The target is a Mycobacterium anti-sigma factor antagonist.

Target sequence: MMADNHPAAGMPSQSGKNDFDVSEKRVDELVVLSVSGNVDMLSAPWLTEAIDAALAKRPAGLVVDLSRVDFLGSAGISVLMTTHGNMGDSGRFAVVADGPATHRPLTLLGLNEIMSLHRTLDDAVSELSDR

Starting minibinder: MLRRLIREFYRPLSEAIRYLLYAPRQDIERFIRRVREEEEEARREGGTEEARERAEEEERRYEKLIKTFFKNFPKLVLMVIKINIRRFIRKILA

Folding the sequences together gives this model.
């Protein structure tokens, strides 16, 4: 068991219960948030804070990569929907989800029809960069 | 055929509704478990002013999380319903 309790960049410290991690990187003019662990009631505020911090940099687009997320609860889905609504037609927002914990619930709920949803980070970056 | 279209629409909607009923339960159960664990840690360390102050801060945090959840979950449900109604109407008109 190596290094299990590390805070991610842009995330406030939380004692003892942190299976959640988010890291930020830039790809050209896009900001990519790589999320791992569980996105639930306890961690959703940290995802919101990371998204707000990324958008404060005024990127050309935002990608939220859920490839390493093990659980995506309704609180996490609400954060994604709020982000989509806030960015609207004026922003570029994409979500990467490929696993059974993320892609399936997002497509079951029909969210793939209102937001840009991709199975790989490369596809999401290509989609947002081609504009 | 219309029967087949209804079945293909109702099946995805039925699965979405089932997910919406179970997902908040899992969120709430995880939340309760973690609150209970933190209360047990606080009792083992309790008695100092610093421990009391941290406990009060965590209680306010939990209250905010619960209020935020109950504020947002109905909005999620309504949006999912709206999306699926739009999908159904689009399939009928196409």

All structures here are computed rather than measured, as is each verdict on whether a swap strengthens, weakens or preserves binding.

What happens when L76K puts a lysine into the binder's second helix?

Result: Computed binding goes down. Leu76 rests against the target's Ser74 and Ile77, whereas the lysine cannot be placed reliably. A charged group is probably a poor substitute for leucine beside the nonpolar Ile77. The starting design remains the template, the best design so far on which each variant is built.

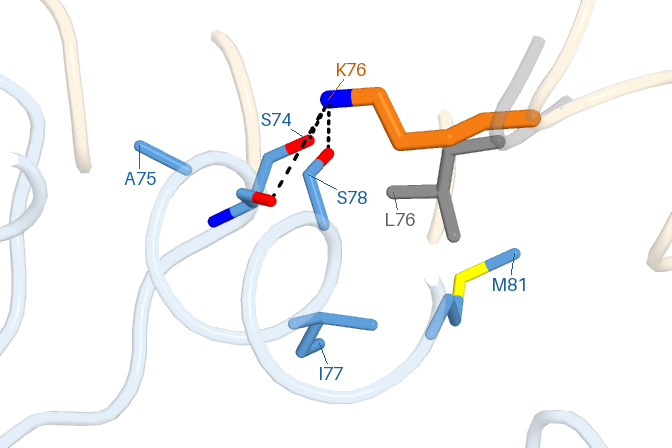
L76K near target Ser74, Ala75, Ile77, Ser78 and Met81, with the old side chain gray, the new one orange and target residues blue. These views use one predicted model apiece and draw its polar contacts as dashes; some don't hold up in repeat predictions, and the text doesn't count them.

Does the extra carbon of V80I, also in helix 2, matter?

Result: The swap is predicted to be harmless, with no gain. Valine touches target Leu109, and isoleucine reaches Leu111 as well, while binder Arg87 picks up target Gly110. The wider contact brings no clear advantage, so the template keeps Val80.

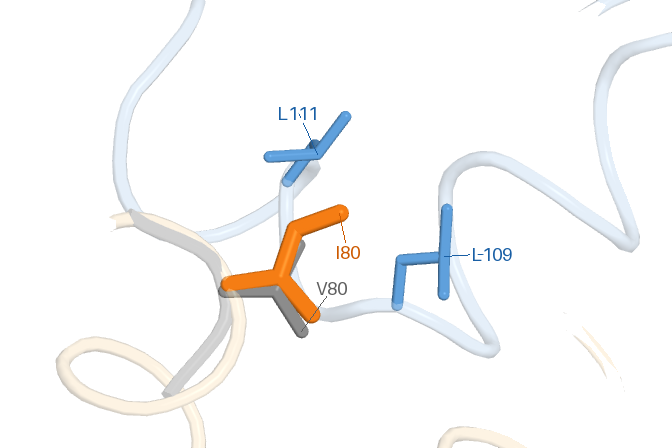
V80I beside target Leu109 and Leu111.

How does the binder fare with F69W, a larger ring in helix 2?

Result: Computed binding holds steady. Both rings lie against target Met41, and tryptophan adds a hydrogen bond to target Ser74. That bond may only repay the cost of taking its polar partners out of water. Phe69 stays.

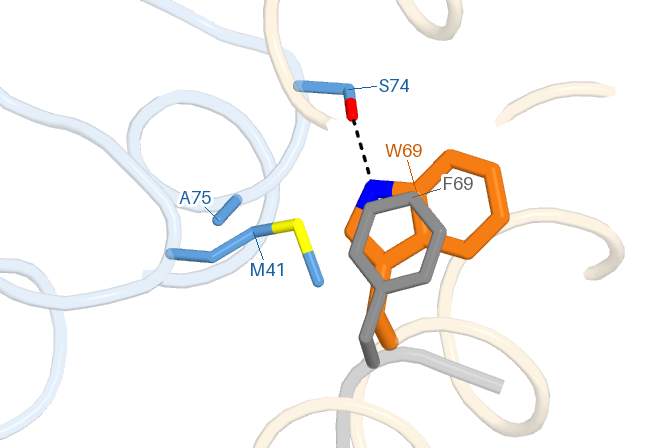
F69W with target Met41, Ser74 and Ala75.

What follows when R87L removes a positive charge from helix 2?

Result: Predicted binding barely moves. Arg87 lies along target Glu113 and forms a salt bridge with it. Leucine keeps the contact without the charge pairing, which suggests that this bridge contributes little. The swap is not carried forward.

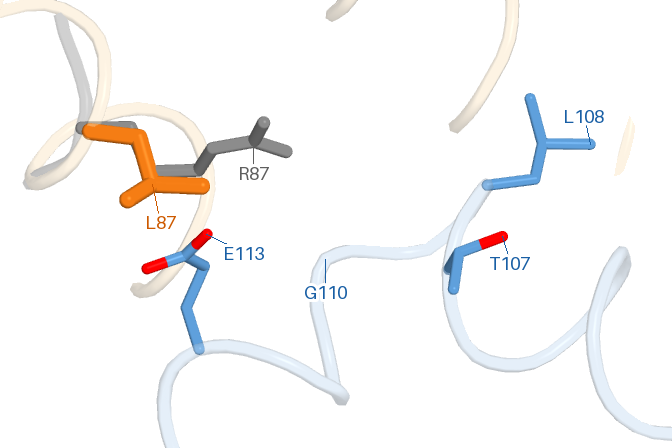
R87L near target Thr107, Leu108, Gly110 and Glu113.

What if Y19L and L20A shrink two neighbors in helix 1?

Result: The pair is predicted to be harmful. Leu19 keeps the tyrosine's contacts with target Pro105 and Leu109 and adds Leu108, but Ala20 only grazes Leu109, where Leu20 sits against it. Binder Phe73 also loses target Ser74, and binder Leu76 loses target Ile77. A gap left at position 20 is a plausible cause, although neither swap is tested alone. Both are dropped.

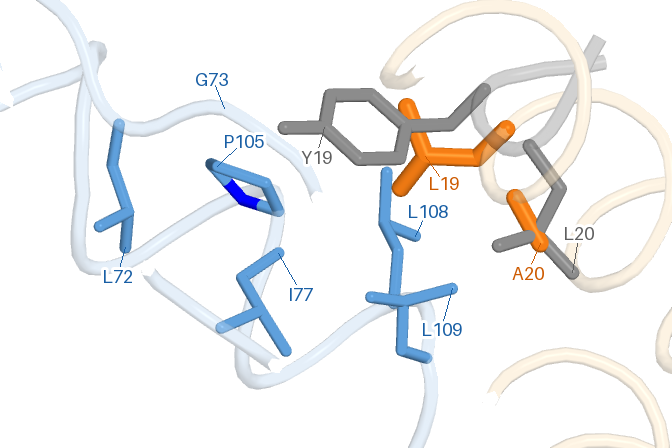
Y19L and L20A among target Leu72, Gly73, Ile77, Pro105, Leu108 and Leu109.

What does the added bulk of L65W do in helix 2?

Result: Computed binding falls. Leu65 touches target Leu42 and Pro45; tryptophan keeps Pro45 but trades Leu42 for Met41, Ala44 and Ala75. Binder Ala23 and Tyr62 gain contacts, including a hydrogen bond from Tyr62 to the target's Leu42 backbone. However, target Ser74 loses its hydrogen bond from binder Asp27 and its contact with binder Phe73. The large ring seems to unsettle the surrounding fit, and Leu65 stays.

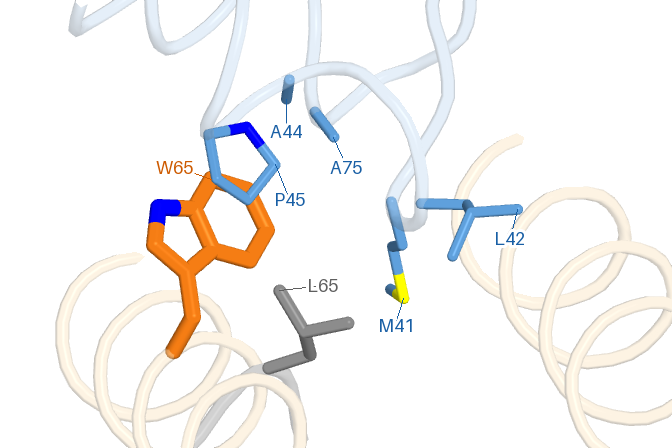
L65W with target Met41, Leu42, Ala44, Pro45 and Ala75.

Does replacing a proline in helix 1, P24A, make a difference?

Result: Computed binding goes up sharply. Proline and alanine alike only brush target Ser74, but the neighboring binder residue, Ala23, now settles against target Gly73 and Ser74. Proline lacks the backbone NH used in helical hydrogen bonding, so alanine probably lets this stretch take a shape that fits the target more closely. This variant becomes the template.

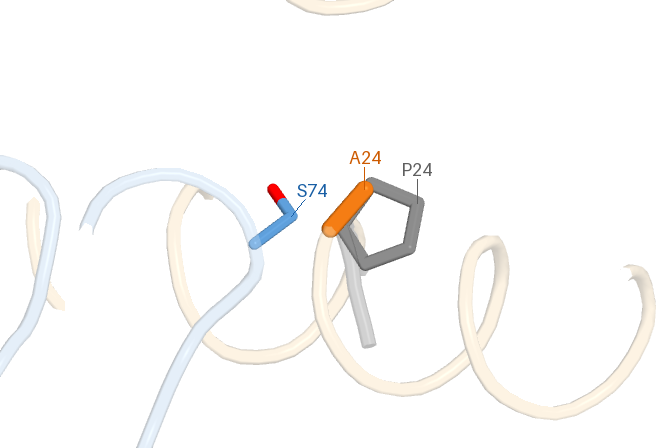
P24A beside target Ser74.

What comes of pairing E15K in helix 1 with R90Y in helix 2?

Result: Together they are predicted to be neutral. Position 15 touches target Leu108 with either charge, presumably through the hydrocarbon part of the side chain. Tyr90 gives up the arginine's salt bridge to target Glu113 and finds no lasting partner. Neither swap is kept.

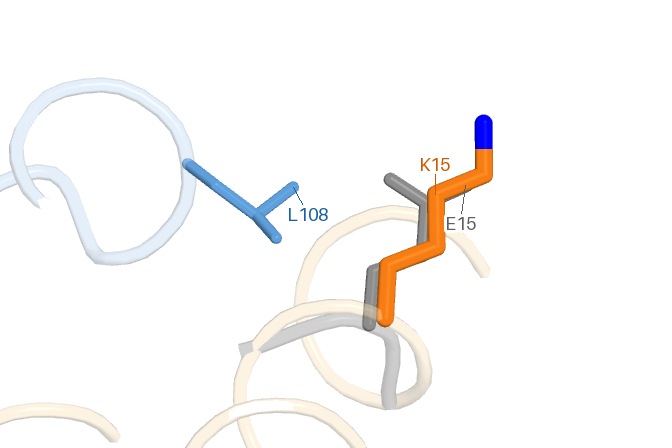
E15K next to target Leu108.

How do Y19V in helix 1 and N84H in helix 2 perform together?

Result: The combination is predicted to be helpful. In the current template, Tyr19 touches target Pro105 and Leu108; valine contacts both and also Leu109. His84 leans on that same Leu109, which asparagine scarcely reaches. Closer packing around this leucine may outweigh two losses: binder Val80 no longer touches it, and binder Asp27 gives up a hydrogen bond to target Ser74. The credit cannot be divided between the swaps, and both join P24A in the template.

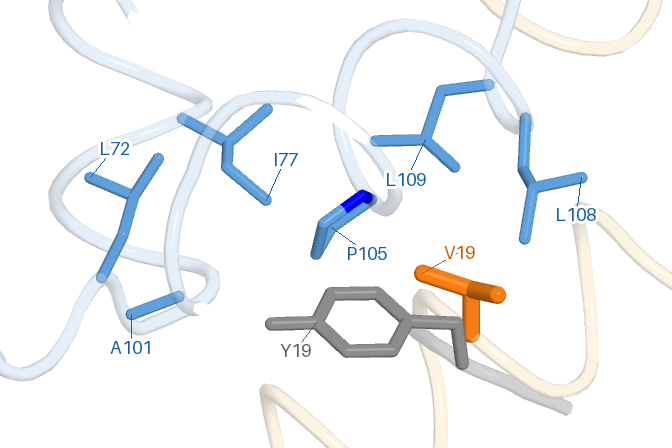
Y19V among target Leu72, Ile77, Ala101, Pro105, Leu108 and Leu109.

What is the effect of R61Y, which exchanges a charge for a ring in helix 2?

Result: Computed binding is essentially unchanged. Arginine skims target Leu42 and tyrosine skims target Pro45, while binder Leu65 loses its own contact with Pro45. Position 61 appears too peripheral to matter much, and Arg61 remains.

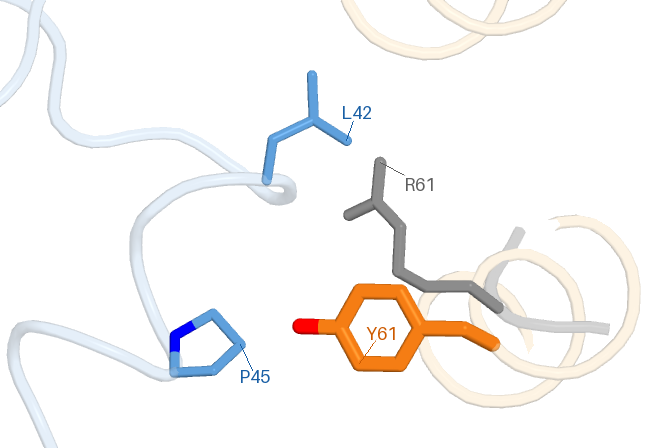
R61Y near target Leu42 and Pro45.

And if R61Y comes with F69Y in the same helix?

Result: This variant is predicted to bind about as well as the template. Tyr61 now meets target Met11, in place of the arginine's faint contact with Leu42. Tyr69 keeps the phenylalanine's contact with target Met41, adds Ala75 and forms a hydrogen bond with Ser74. Binder Val80 also regains target Leu109. The contacts do not explain why these additions bring no gain, and both swaps are set aside.

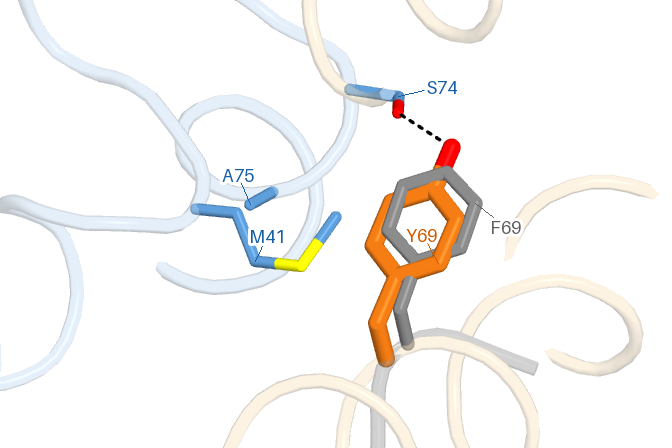
F69Y with target Met41, Ser74 and Ala75.

Does the kind of positive side chain matter at R34K in helix 1?

Result: The swap is predicted to be harmless. Arginine and lysine both rest on target Leu42, and either one's hydrocarbon stem can probably supply that nonpolar contact. The template retains Arg34.

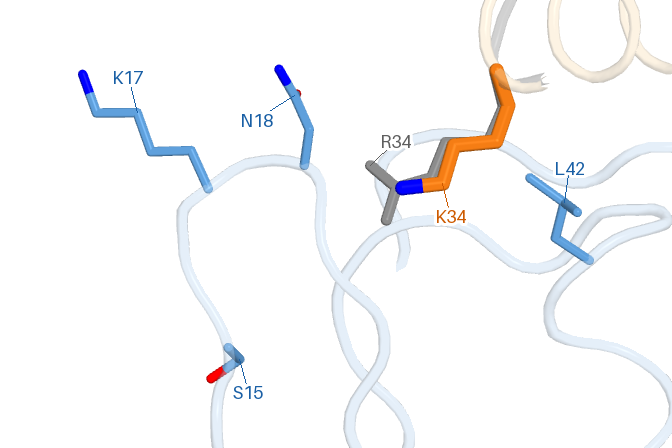
R34K near target Ser15, Lys17, Asn18 and Leu42.

What happens when A23M lengthens a side chain in helix 1?

Result: Computed binding stays level. Ala23 sits against target Gly73 and Ser74; methionine keeps Gly73, leaves Ser74 and extends to Leu72, Ile77 and Pro105. Binder Met79 and Val80 gain target Ile114 and Leu109, respectively. The cost of holding a flexible chain still may offset the extra packing. Ala23 is retained.

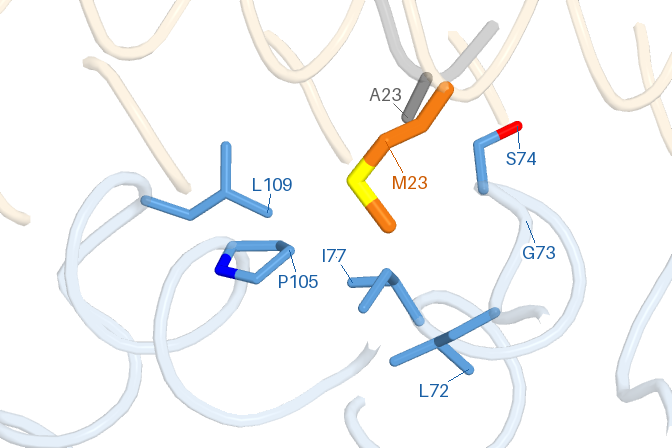
A23M among target Leu72, Gly73, Ser74, Ile77, Pro105 and Leu109.

How does the interface respond to an aromatic ring from L20Y in helix 1?

Result: Computed binding goes down. Tyrosine contacts target Ser74 instead of the leucine's partner, Leu109. Binder Phe73 and Leu76 both lose Ser74, and Leu76 also loses target Ile77. Similar losses accompany the variant containing L20A, suggesting that leucine has the size and shape to cover Leu109 while leaving helix 2 seated. Leu20 stays.

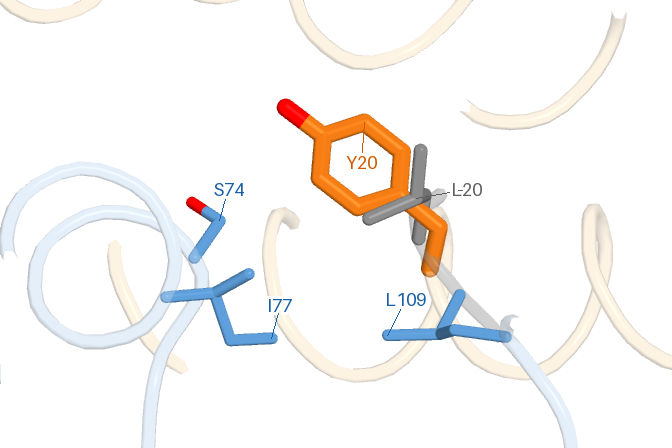
L20Y with target Ser74, Ile77 and Leu109.

What do Q26K in helix 1 and L65V in helix 2 do jointly?

Result: Little changes in predicted binding. Lysine lies against target Phe71 as glutamine does. Valine keeps target Met41 but gives up the leucine's contacts with Leu42 and Pro45. Set beside L65W, this suggests that position 65 tolerates shrinking better than enlargement, though Q26K could mask a cost. Neither swap is adopted.

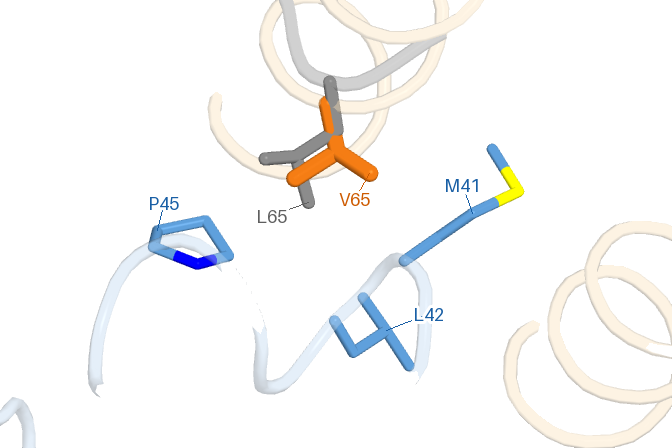
L65V beside target Met41, Leu42 and Pro45.

What does F69Y do in helix 2 on its own?

Result: It is predicted to be neither helpful nor harmful. Tyrosine again preserves the contact with target Met41, reaches Ala75 and forms a hydrogen bond with Ser74. As with tryptophan, a polar group on the ring seems to add little, so Phe69 remains.

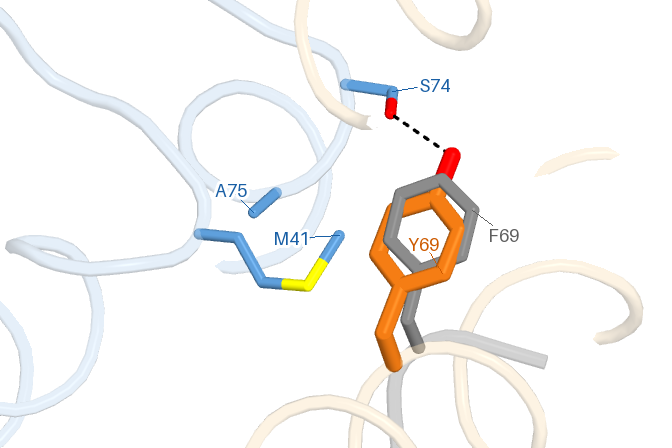
F69Y beside target Met41, Ser74 and Ala75.

The best design overall carries Y19V, P24A and N84H. It is predicted to bind far better than the starting design, and its interface is modelled with confidence.

Final sequence: MLRRLIREFYRPLSEAIRVLLYAARQDIERFIRRVREEEEEARREGGTEEARERAEEEERRYEKLIKTFFKNFPKLVLMVIKIHIRRFIRKILA

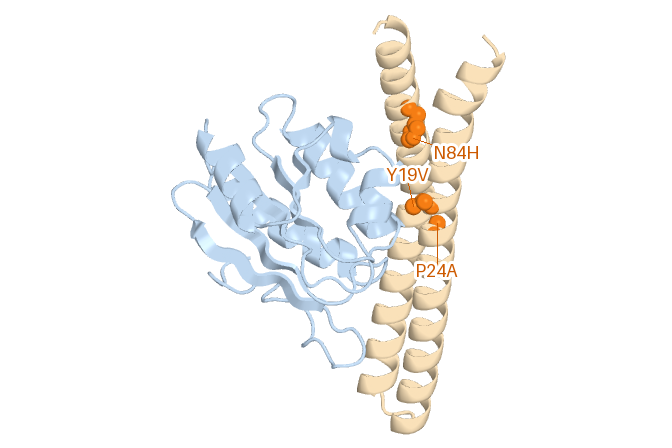
The final complex, with the target pale blue, the binder pale orange and the side chains from Y19V, P24A and N84H as orange spheres.

The predictions favor a binder whose first helix lies close against target Gly73 and Ser74, with alanine rather than proline at binder position 24. Alanine is enough at 23. Nearby, binder Asp27 hydrogen-bonds to the target backbone at Met41, Ser74 and Ala75, and binder Arg30 pairs with target Asp40, though no variant tests either binder residue.

They also favor covering two nonpolar patches. The target patch of Pro105, Leu108 and Leu109 takes binder Ala16, Val19, Leu20 and His84, with Val19 and His84 supported only as a pair. The patch of target Met41, Leu42 and Pro45 takes binder Phe31, Tyr62, Ile66, a modest aliphatic side chain at 65 and a ring at 69, where phenylalanine, tyrosine and tryptophan serve about equally. Binder Leu76 supplies a nonpolar partner for target Ile77 and Met81.

The changes to avoid, by these predictions, are lysine at 76, tryptophan at 65, tyrosine at 20 and the combination of Y19L with L20A. The salt bridges from binder positions 87 and 90 to target Glu113 each appear dispensable, and extra contacts or hydrogen bonds do not by themselves raise computed binding.